Q: A phenylalanine sits in a proline-flanked loop of LolA, the outer membrane lipoprotein carrier protein from Abyssibacter. What faces it?

Target, possibly one domain of the protein: MPWRRVMHGARLLGVIWVLGSAAGAAQADAAASGIAEVEARVRAAEELTGTFTQRREIDSLPFPLLSTGRFALLSDAGLYWHVLSPAESALRVRQGRVDERVGQGAWAPVELGATAQRLTGQLLTDWVAGRFRRLDAMFDVMVQLDDQGWTVQLSPRDAAVASVIQQVRLRGDQFVREIRIKHVNGEATEIELTPAPDRPLTESERGVLVD

Starting minibinder: DDDEEEEEEDKADLAKAIYYFLFYRPEGLEEQLKEQFKEMKKEEGDDDDDDEEELERLLKKLKKKYKKSKKKLKKTLKKKKKKLKKKKKKKKKK

Here is the predicted structure of the unmutated complex.
Amino acid sequence: MPWRRVMHGARLLGVIWVLGSAAGAAQADAAASGIAEVEARVRAAEELTGTFTQRREIDSLPFPLLSTGRFALLSDAGLYWHVLSPAESALRVRQGRVDERVGQGAWAPVELGATAQRLTGQLLTDWVAGRFRRLDAMFDVMVQLDDQGWTVQLSPRDAAVASVIQQVRLRGDQFVREIRIKHVNGEATEIELTPAPDRPLTESERGVLVD
Amino acid sequence: DDDEEEEEEDKADLAKAIYYFLFYRPEGLEEQLKEQFKEMKKEEGDDDDDDEEELERLLKKLKKKYKKSKKKLKKTLKKKKKKLKKKKKKKKKK
């Protein structure tokens, strides 16, 4: 008789615990499995170039800010993000640093501390490259998969980061195709990437990253 | 405890960096606004003295918005730093 009471009570508590534990474990396994599946779908490339369009919605303006340009990625060296229109500027991520250039001016480091430059450079490069494994420490990562591609949603874990962005949504296939950043102030930044995997880096682009 | 303080400073630095790239890059957003505004007014065929005044107004709104956002971020980071110091003092009392 005592084993039947224990089994009966354990069955009710066990069902609750198993369902709770299984749901929690399935959620964690699904997130980790989703990141791994995205990485398997994204084409590993030592080099990647392409074009982009960026739309920035700013509430105080009667029109969005639009820009276009090119990007160049070396997986071991960094990212060159070159805005060509309407006003030329660029960002360069290399060796744990982030530099900027306005027009035809000189490269100058962004006005951030060394740790902020390293973390931001990693973040920007990973987003363009479609790498999300390092981001799980800083963001809650949700993955959606279908036959046509993948969607990754990033929500900040830390309150300081959450005070500036609400969410980042990335979408892609073999490459990252869209990055949408929802700001806490109700504004948004939308980036569409058009990768050109058959176009190698020019000597100029390579010099920016390795020189 | 030094590890916890260093980790919190890393998170604060990341928030500053995201703010820099999302809300304000020195002169980049203002220059983009200027050039885009010029192109829109060219397409309208409108060459009006009020266009310069409108652009200045838009630039002022943009500057004010990002200055306000920067100030808000600084306040948030100060609050986190104070909370961390209070936690360290409570731990040392034990």
């Amino acid at each position: 008789m005592p084993w039947r009471r224990v089994m009966h009570g354990a069955r009710l508590l066990g069902v609750i615990w198993v369902l709770g534990s299984a749901a929690g474990a399935a959620q964690a396994d699904a997130a980790a499995s989703g990141i791994a599946e995205v990485e398997a779908r994204v084409r590993a490339a030592e080099e990647l170039t392409g074009t982009f369009t960026q739309r920035r919605e700013i509430d105080s303006l009667p029109f969005p800010l639009l820009s276009t340009g090119r990007f160049a990625l070396l997986s071991d060296a960094g990212l060159y993000w070159h805005v060509l229109s309407p006003a030329e500027s660029a960002l360069r991520v290399r060796q744990g640093r982030v530099d900027e250039r306005v027009g035809q001016g000189a490269w100058a480091p962004v006005e951030l501390g060394a740790t902020a430059q390293r973390l931001t450079g990693q973040l920007l490069t990973d987003w363009v490259a479609g790498r999300f494994r390092r981001l799980d420490a800083m963001f809650d990562v949700m993955v959606q998969l279908d036959d046509q591609g993948w969607t990754v949603q990033l929500s900040p874990r830390d309150a300081a980061v959450a005070s500036v962005i609400q969410q980042v949504r990335l979408r892609g296939d073999q490459f990252v195709r869209e990055i949408r950043i929802k700001h806490v102030n109700g504004e948004a930044t939308e980036i569409e990437l058009t990768p050109a995997p058959d176009r190698p880096l020019t000597e100029s682009e390579r010099g920016v990253l390795v020189d | 405890d030094d590890d916890e303080e260093e980790e919190e400073e890393d998170k604060a630095d990341l928030a500053k960096a995201i703010y820099y790239f999302l809300f304000y890059r020195p002169e980049g957003l203002e220059e983009q606004l200027k050039e885009q505004f010029k192109e829109m007014k060219k397409e309208e065929g409108d060459d009006d003295d009020d266009d310069e005044e409108e652009l200045e107004r838009l630039l002022k709104k943009l500057k004010k918005k990002y200055k306000k956002s920067k100030k808000k971020l600084k306040k948030t980071l100060k609050k986190k730093k104070k909370k961390l110091k209070k936690k360290k003092k409570k731990k040392k009392k034990k």

A: That is target F63, which meets binder helices 2 and 3. Helix 1 of the 94-residue binder lies along a largely hydrophobic surface nearby. All structures and outcomes here come from a model, not from measurement.

Q: The first step edits binder helix 1: L to Y at position 22 and F to H at position 23. What do those residues touch?

A: L22 contacts target I165, I181 and H183, and its backbone hydrogen-bonds to R56. F23 rests on target V164 and H183. The pair is predicted to be neutral, so the parent sequence, the best so far, stays. Y22 loses I165, while H23 hydrogen-bonds to H183 and the V164 backbone, perhaps offsetting lost packing.

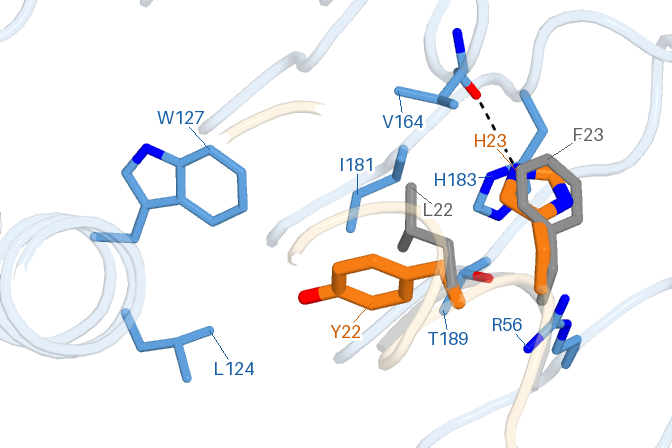
Edits at binder positions 22 and 23 near target R56, V164, I181 and H183, with old side chains gray, new ones orange and target residues blue. Only one of the repeated predictions is pictured each time, with dashes for its possible hydrogen bonds; only those that persist from model to model count as bonds in the text.

Q: What about D to S at position 13 and F to L at position 37?

A: D13 in helix 1 touches target A116, and F37 in helix 2 touches target F63. The rank is about level, and neither edit is kept. S13 adds T115, and L37 still reaches F63, suggesting that an aromatic ring is optional there.

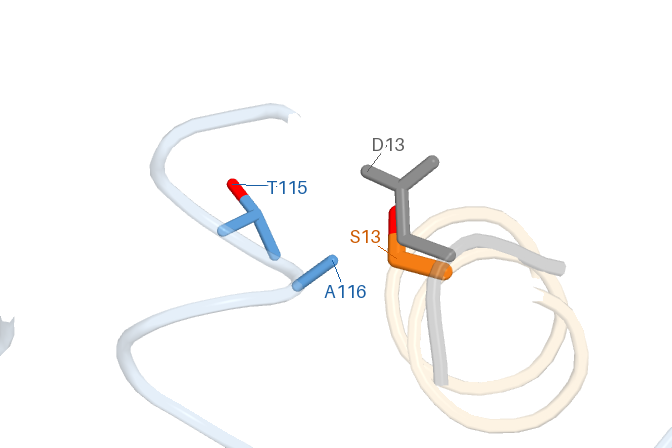
D to S at position 13, beside target T115 and A116.

Q: And Q to L at position 32, with L to A at position 62?

A: Q32 in helix 2 lies against target L65 and P86 and hydrogen-bonds to the L66 backbone. L62 in helix 3 covers target I58. This variant ranks worse and is dropped. L32 keeps the packing but cannot form that bond, and A62 merely grazes target S60. Either loss could be responsible.

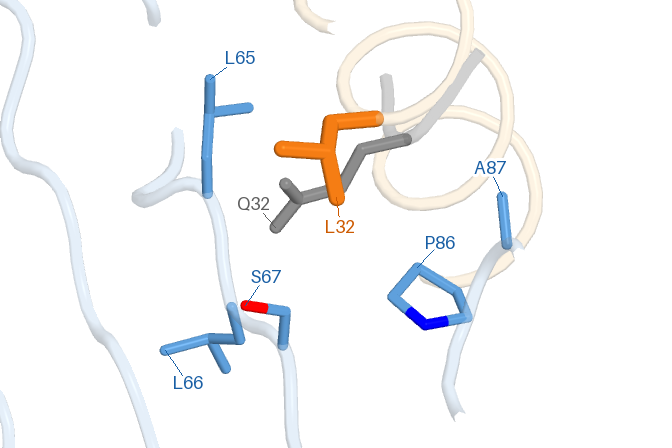
Q to L at position 32, near target L65, L66 and P86.

Q: How do K to E at position 11 and D to I at position 13 fare?

A: In helix 1, K11 touches target D158 and D13 touches target A116. Predicted affinity is essentially unchanged, as is the parent sequence. E11 gains target M138 but puts negative charge near D158, while I13 adds T115. Position 13 seems tolerant of quite different side chains.

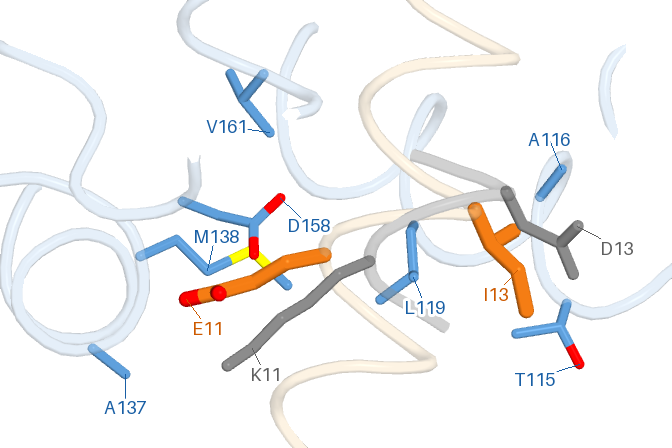
Edits at positions 11 and 13, near target T115, A116, M138 and D158.

Q: What comes of L to Y at position 14 and E to W at position 31?

A: L14 in helix 1 nestles against target L119, M138 and V161, and E31 in helix 2 meets target A87. The step is predicted to be neutral and is not retained. Y14 also reaches target L123 and F139, while W31 still meets only A87. There seems to be room for a ring at 14, without evident reward.

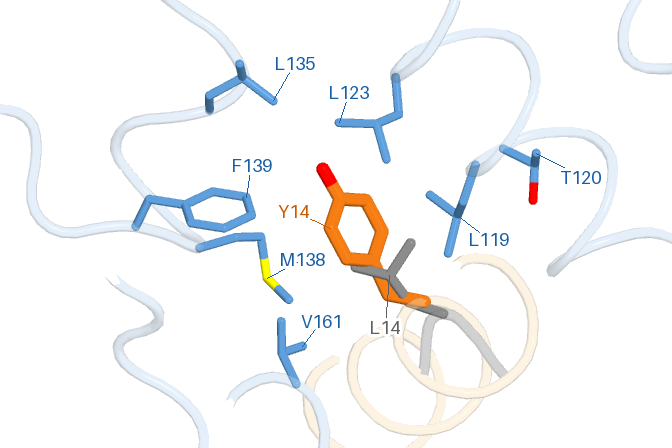
L to Y at position 14, among target L119, L123, M138 and F139.

Q: In helix 2, what about E to I at position 31 and Q to Y at position 36?

A: E31 touches target A87. Q36 lies on target F63 and L65 and hydrogen-bonds to the backbone of P64 and L66. The result is far inferior by the score and is discarded. I31 only brushes A87 and V102. Y36 packs more widely but loses the P64 bond, and binder Q32 loses its bond to L66. Since position 31 accepted tryptophan, disruption of these backbone bonds is the likelier cause.

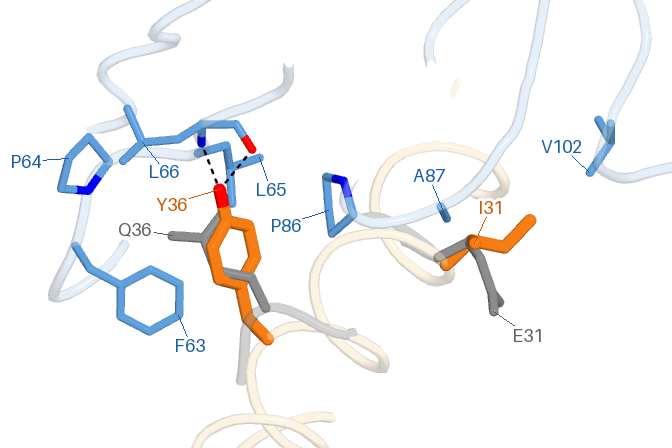
Edits at positions 31 and 36, near target F63, P64, L66 and A87.

Q: And D to L at position 10, with L to F at position 14?

A: Both are in helix 1, D10 against target T115 and L14 against target L119, M138 and V161. The variant ranks about the same, so the parent sequence stands. L10 shifts to L119, and F14 adds L123 and F139. As with tyrosine, broader contact brings no clear gain.

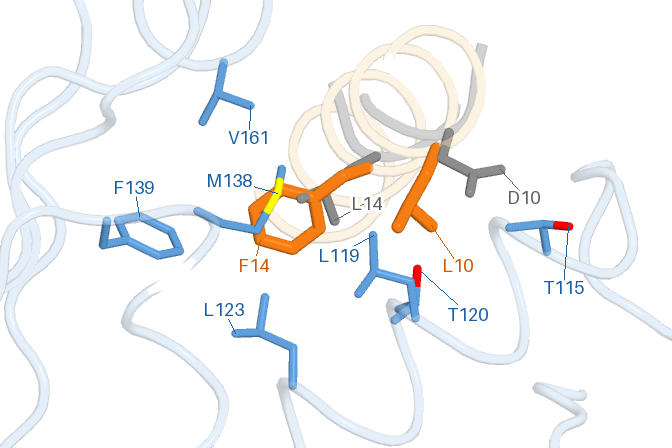
Edits at positions 10 and 14, near target T115, L119, L123 and F139.

Q: What happens with F to A at position 23 and Q to K at position 36?

A: F23 covers target V164 and H183, while Q36 bonds to the target backbone at P64 and L66. Predicted affinity is much lower, and both edits are dropped. A23 has no lasting contact, and K36 retains only target F63. Glutamine's amide can both donate and accept hydrogen bonds, which may suit this backbone better than lysine or tyrosine, though losing the ring at 23 could also matter.

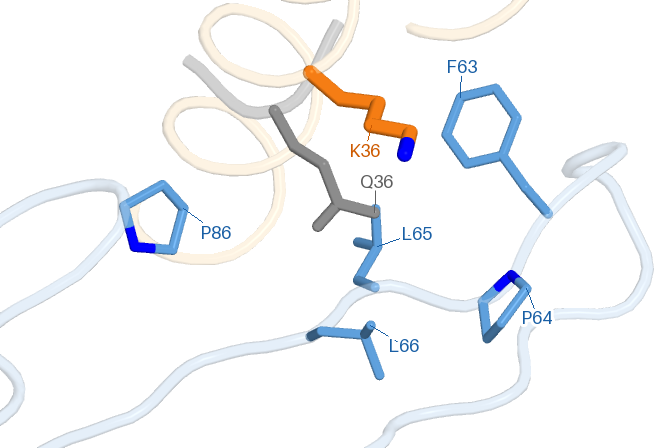
Q to K at position 36, beside target F63, P64 and L66.

Q: How about L to T at position 33 and L to V at position 73?

A: L33 in helix 2 sits against target L61, F63 and L65, and L73 in helix 3 against target V164. The step is predicted to be deleterious and is set aside. V73 keeps V164, but T33 loses L65, and binder Q32 and Q36 lose their bonds to the target backbone. Leucine at 33 may help hold those glutamines in place.

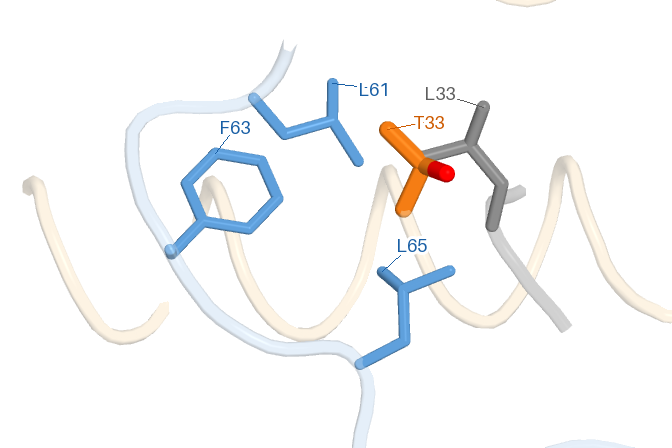
L to T at position 33, near target L61, F63 and L65.

Q: And K to M at position 11, with Y to F at position 19?

A: In helix 1, K11 touches target D158 and Y19 touches target V164. This variant is superior by the score and becomes the parent sequence. M11 and F19 keep the same partners, while binder F21 gains target V110 and binder K65 gains target I58. Less polar side chains may sit more comfortably here, but the contacts do not clearly explain the gain or single out either edit.

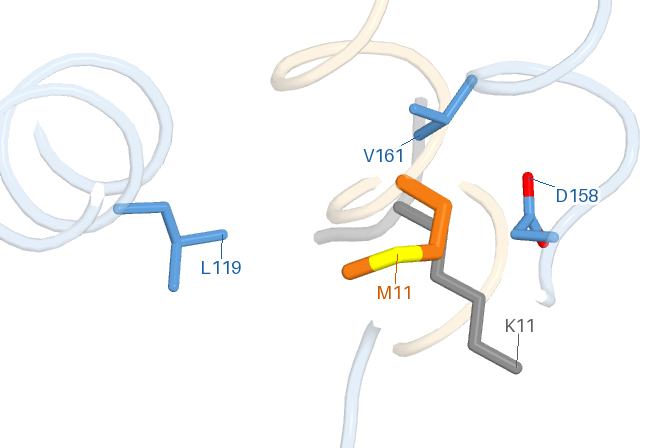
K to M at position 11, near target L119, D158 and V161.

Q: What about E to Y at position 7 and S to D at position 69?

A: Neither E7 in helix 1 nor S69 in helix 3 has a persistent target contact. Predicted affinity is higher, and both edits carry forward. D69 hydrogen-bonds to target N185, a plausible new anchor. Y7 only skims target D158, but it removes a negative charge near that aspartate, so either edit may contribute.

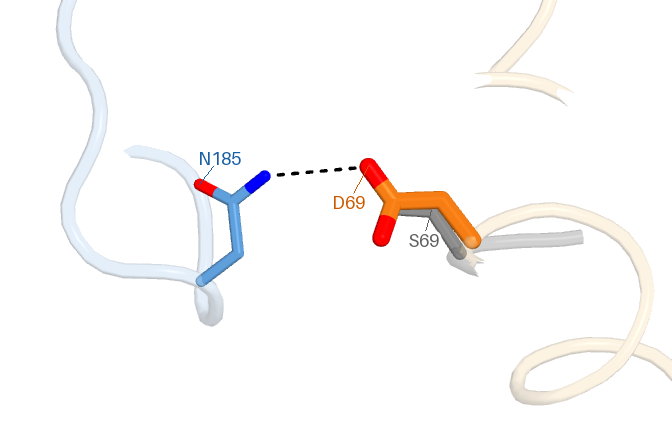
S to D at position 69, beside target N185.

Q: What follows from Y to M at position 20 and Q to L at position 32?

A: Y20 in helix 1 hydrogen-bonds to target E100 and rests on V110. Q32 bonds to the target L66 backbone and touches P86. The variant ranks worse, leaving the parent sequence intact. M20 makes no stable contact, and L32 spreads over L65, L66, S67 and P86. Added packing apparently fails to make up for the lost bonds, though leucine at 32 is again not tested alone.

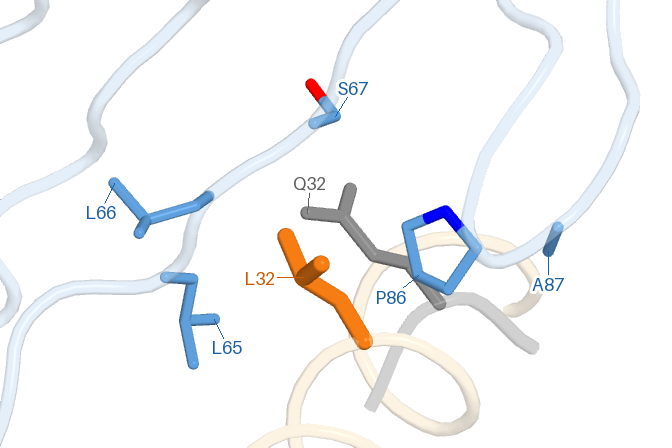
Q to L at position 32, against target L65, L66, S67 and P86.

Q: And A to G at position 17, with K to A at position 61?

A: A17 in helix 1 touches target L112, and K61 in helix 3 scarcely reaches target S60. The pair is predicted to be neutral and is not adopted. G17 only brushes L112 and T120, and A61 stays marginal. Neither original side chain seems to contribute much.

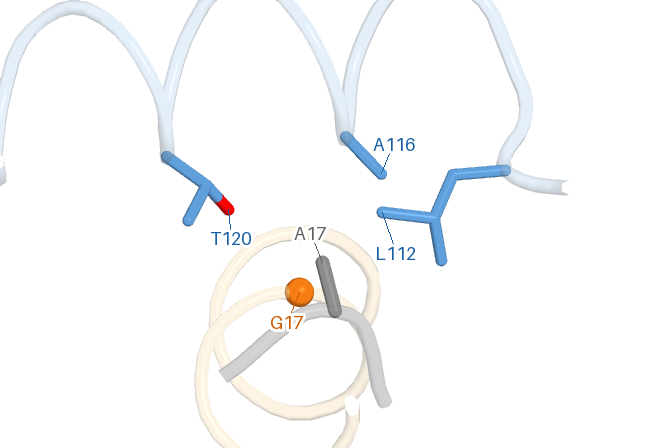
A to G at position 17, near target L112, A116 and T120.

Q: How do A to I at position 12 and E to A at position 43 compare?

A: A12 in helix 1 grazes target A160, and E43 in helix 2 has no regular partner. The rank hardly moves, and the parent sequence remains. I12 and A43 engage the target no further, which probably explains it.

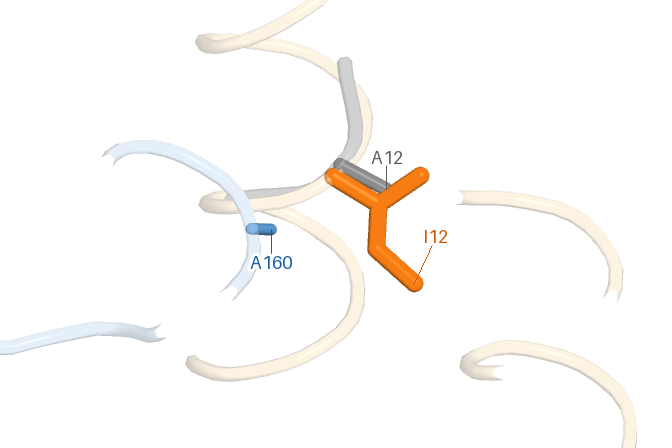
A to I at position 12, near target A160.

Q: What about L to S at position 22 and L to T at position 73?

A: L22 now lies against target W127 and I181, and L73 against target V164. The step is predicted to be deleterious and is rejected. S22 loses steady contact, and T73 hardly reaches V164. These hydrophobic patches probably prefer bulk, consistent with tyrosine being tolerated at 22 and valine at 73 also appearing in an inferior variant.

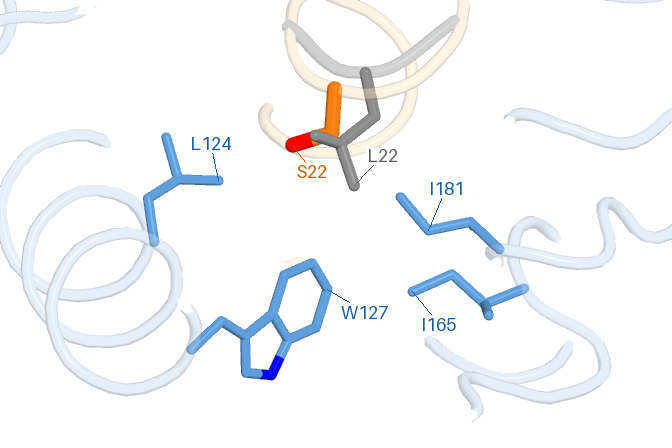
L to S at position 22, near target L124, W127, I165 and I181.

Q: Which design ranks best overall?

A: The one carrying M11, F19, Y7 and D69. It ranks far better than the start, and its interface is predicted with confidence.

Its sequence: DDDEEEYEEDMADLAKAIFYFLFYRPEGLEEQLKEQFKEMKKEEGDDDDDDEEELERLLKKLKKKYKKDKKKLKKTLKKKKKKLKKKKKKKKKK

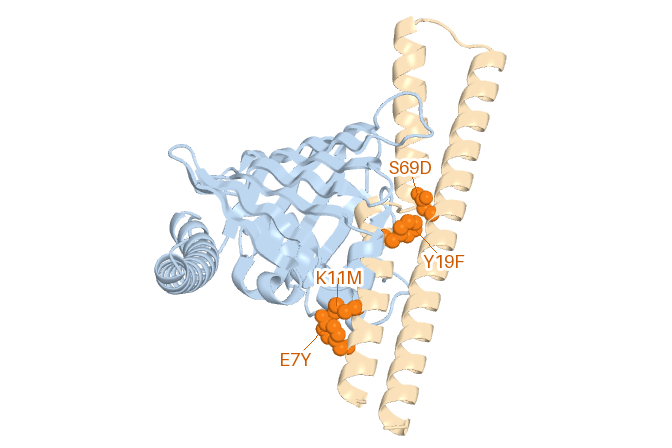
The final complex, with the target pale blue, the binder pale orange and side chains that differ from the start as orange spheres.

Q: What does this target want from a binder?

A: The predictions favor a hydrophobic face on helix 1, with binder L14, I18, F21, L22 and F23 covering target residues such as L119, L123, L91, W127 and V164. Binder L33, F37, M40 and L58 surround target F63, while L62 covers target I58 and L73 covers target V164.

They also favor well-placed polar groups: binder Q32 and Q36 on the target backbone around P64 and L66, Y20 at target E100 and D69 at target N185. Binder K65 and K80 form salt bridges with target E187 and D158.

Because the edits come in pairs, individual effects remain inferences. Still, the predictions argue against replacing those glutamines, especially Q36, or Y20, and against small side chains at 22, 23, 33, 62 and 73. Extra bulk at 12, 13 or 14 brings no evident predicted benefit.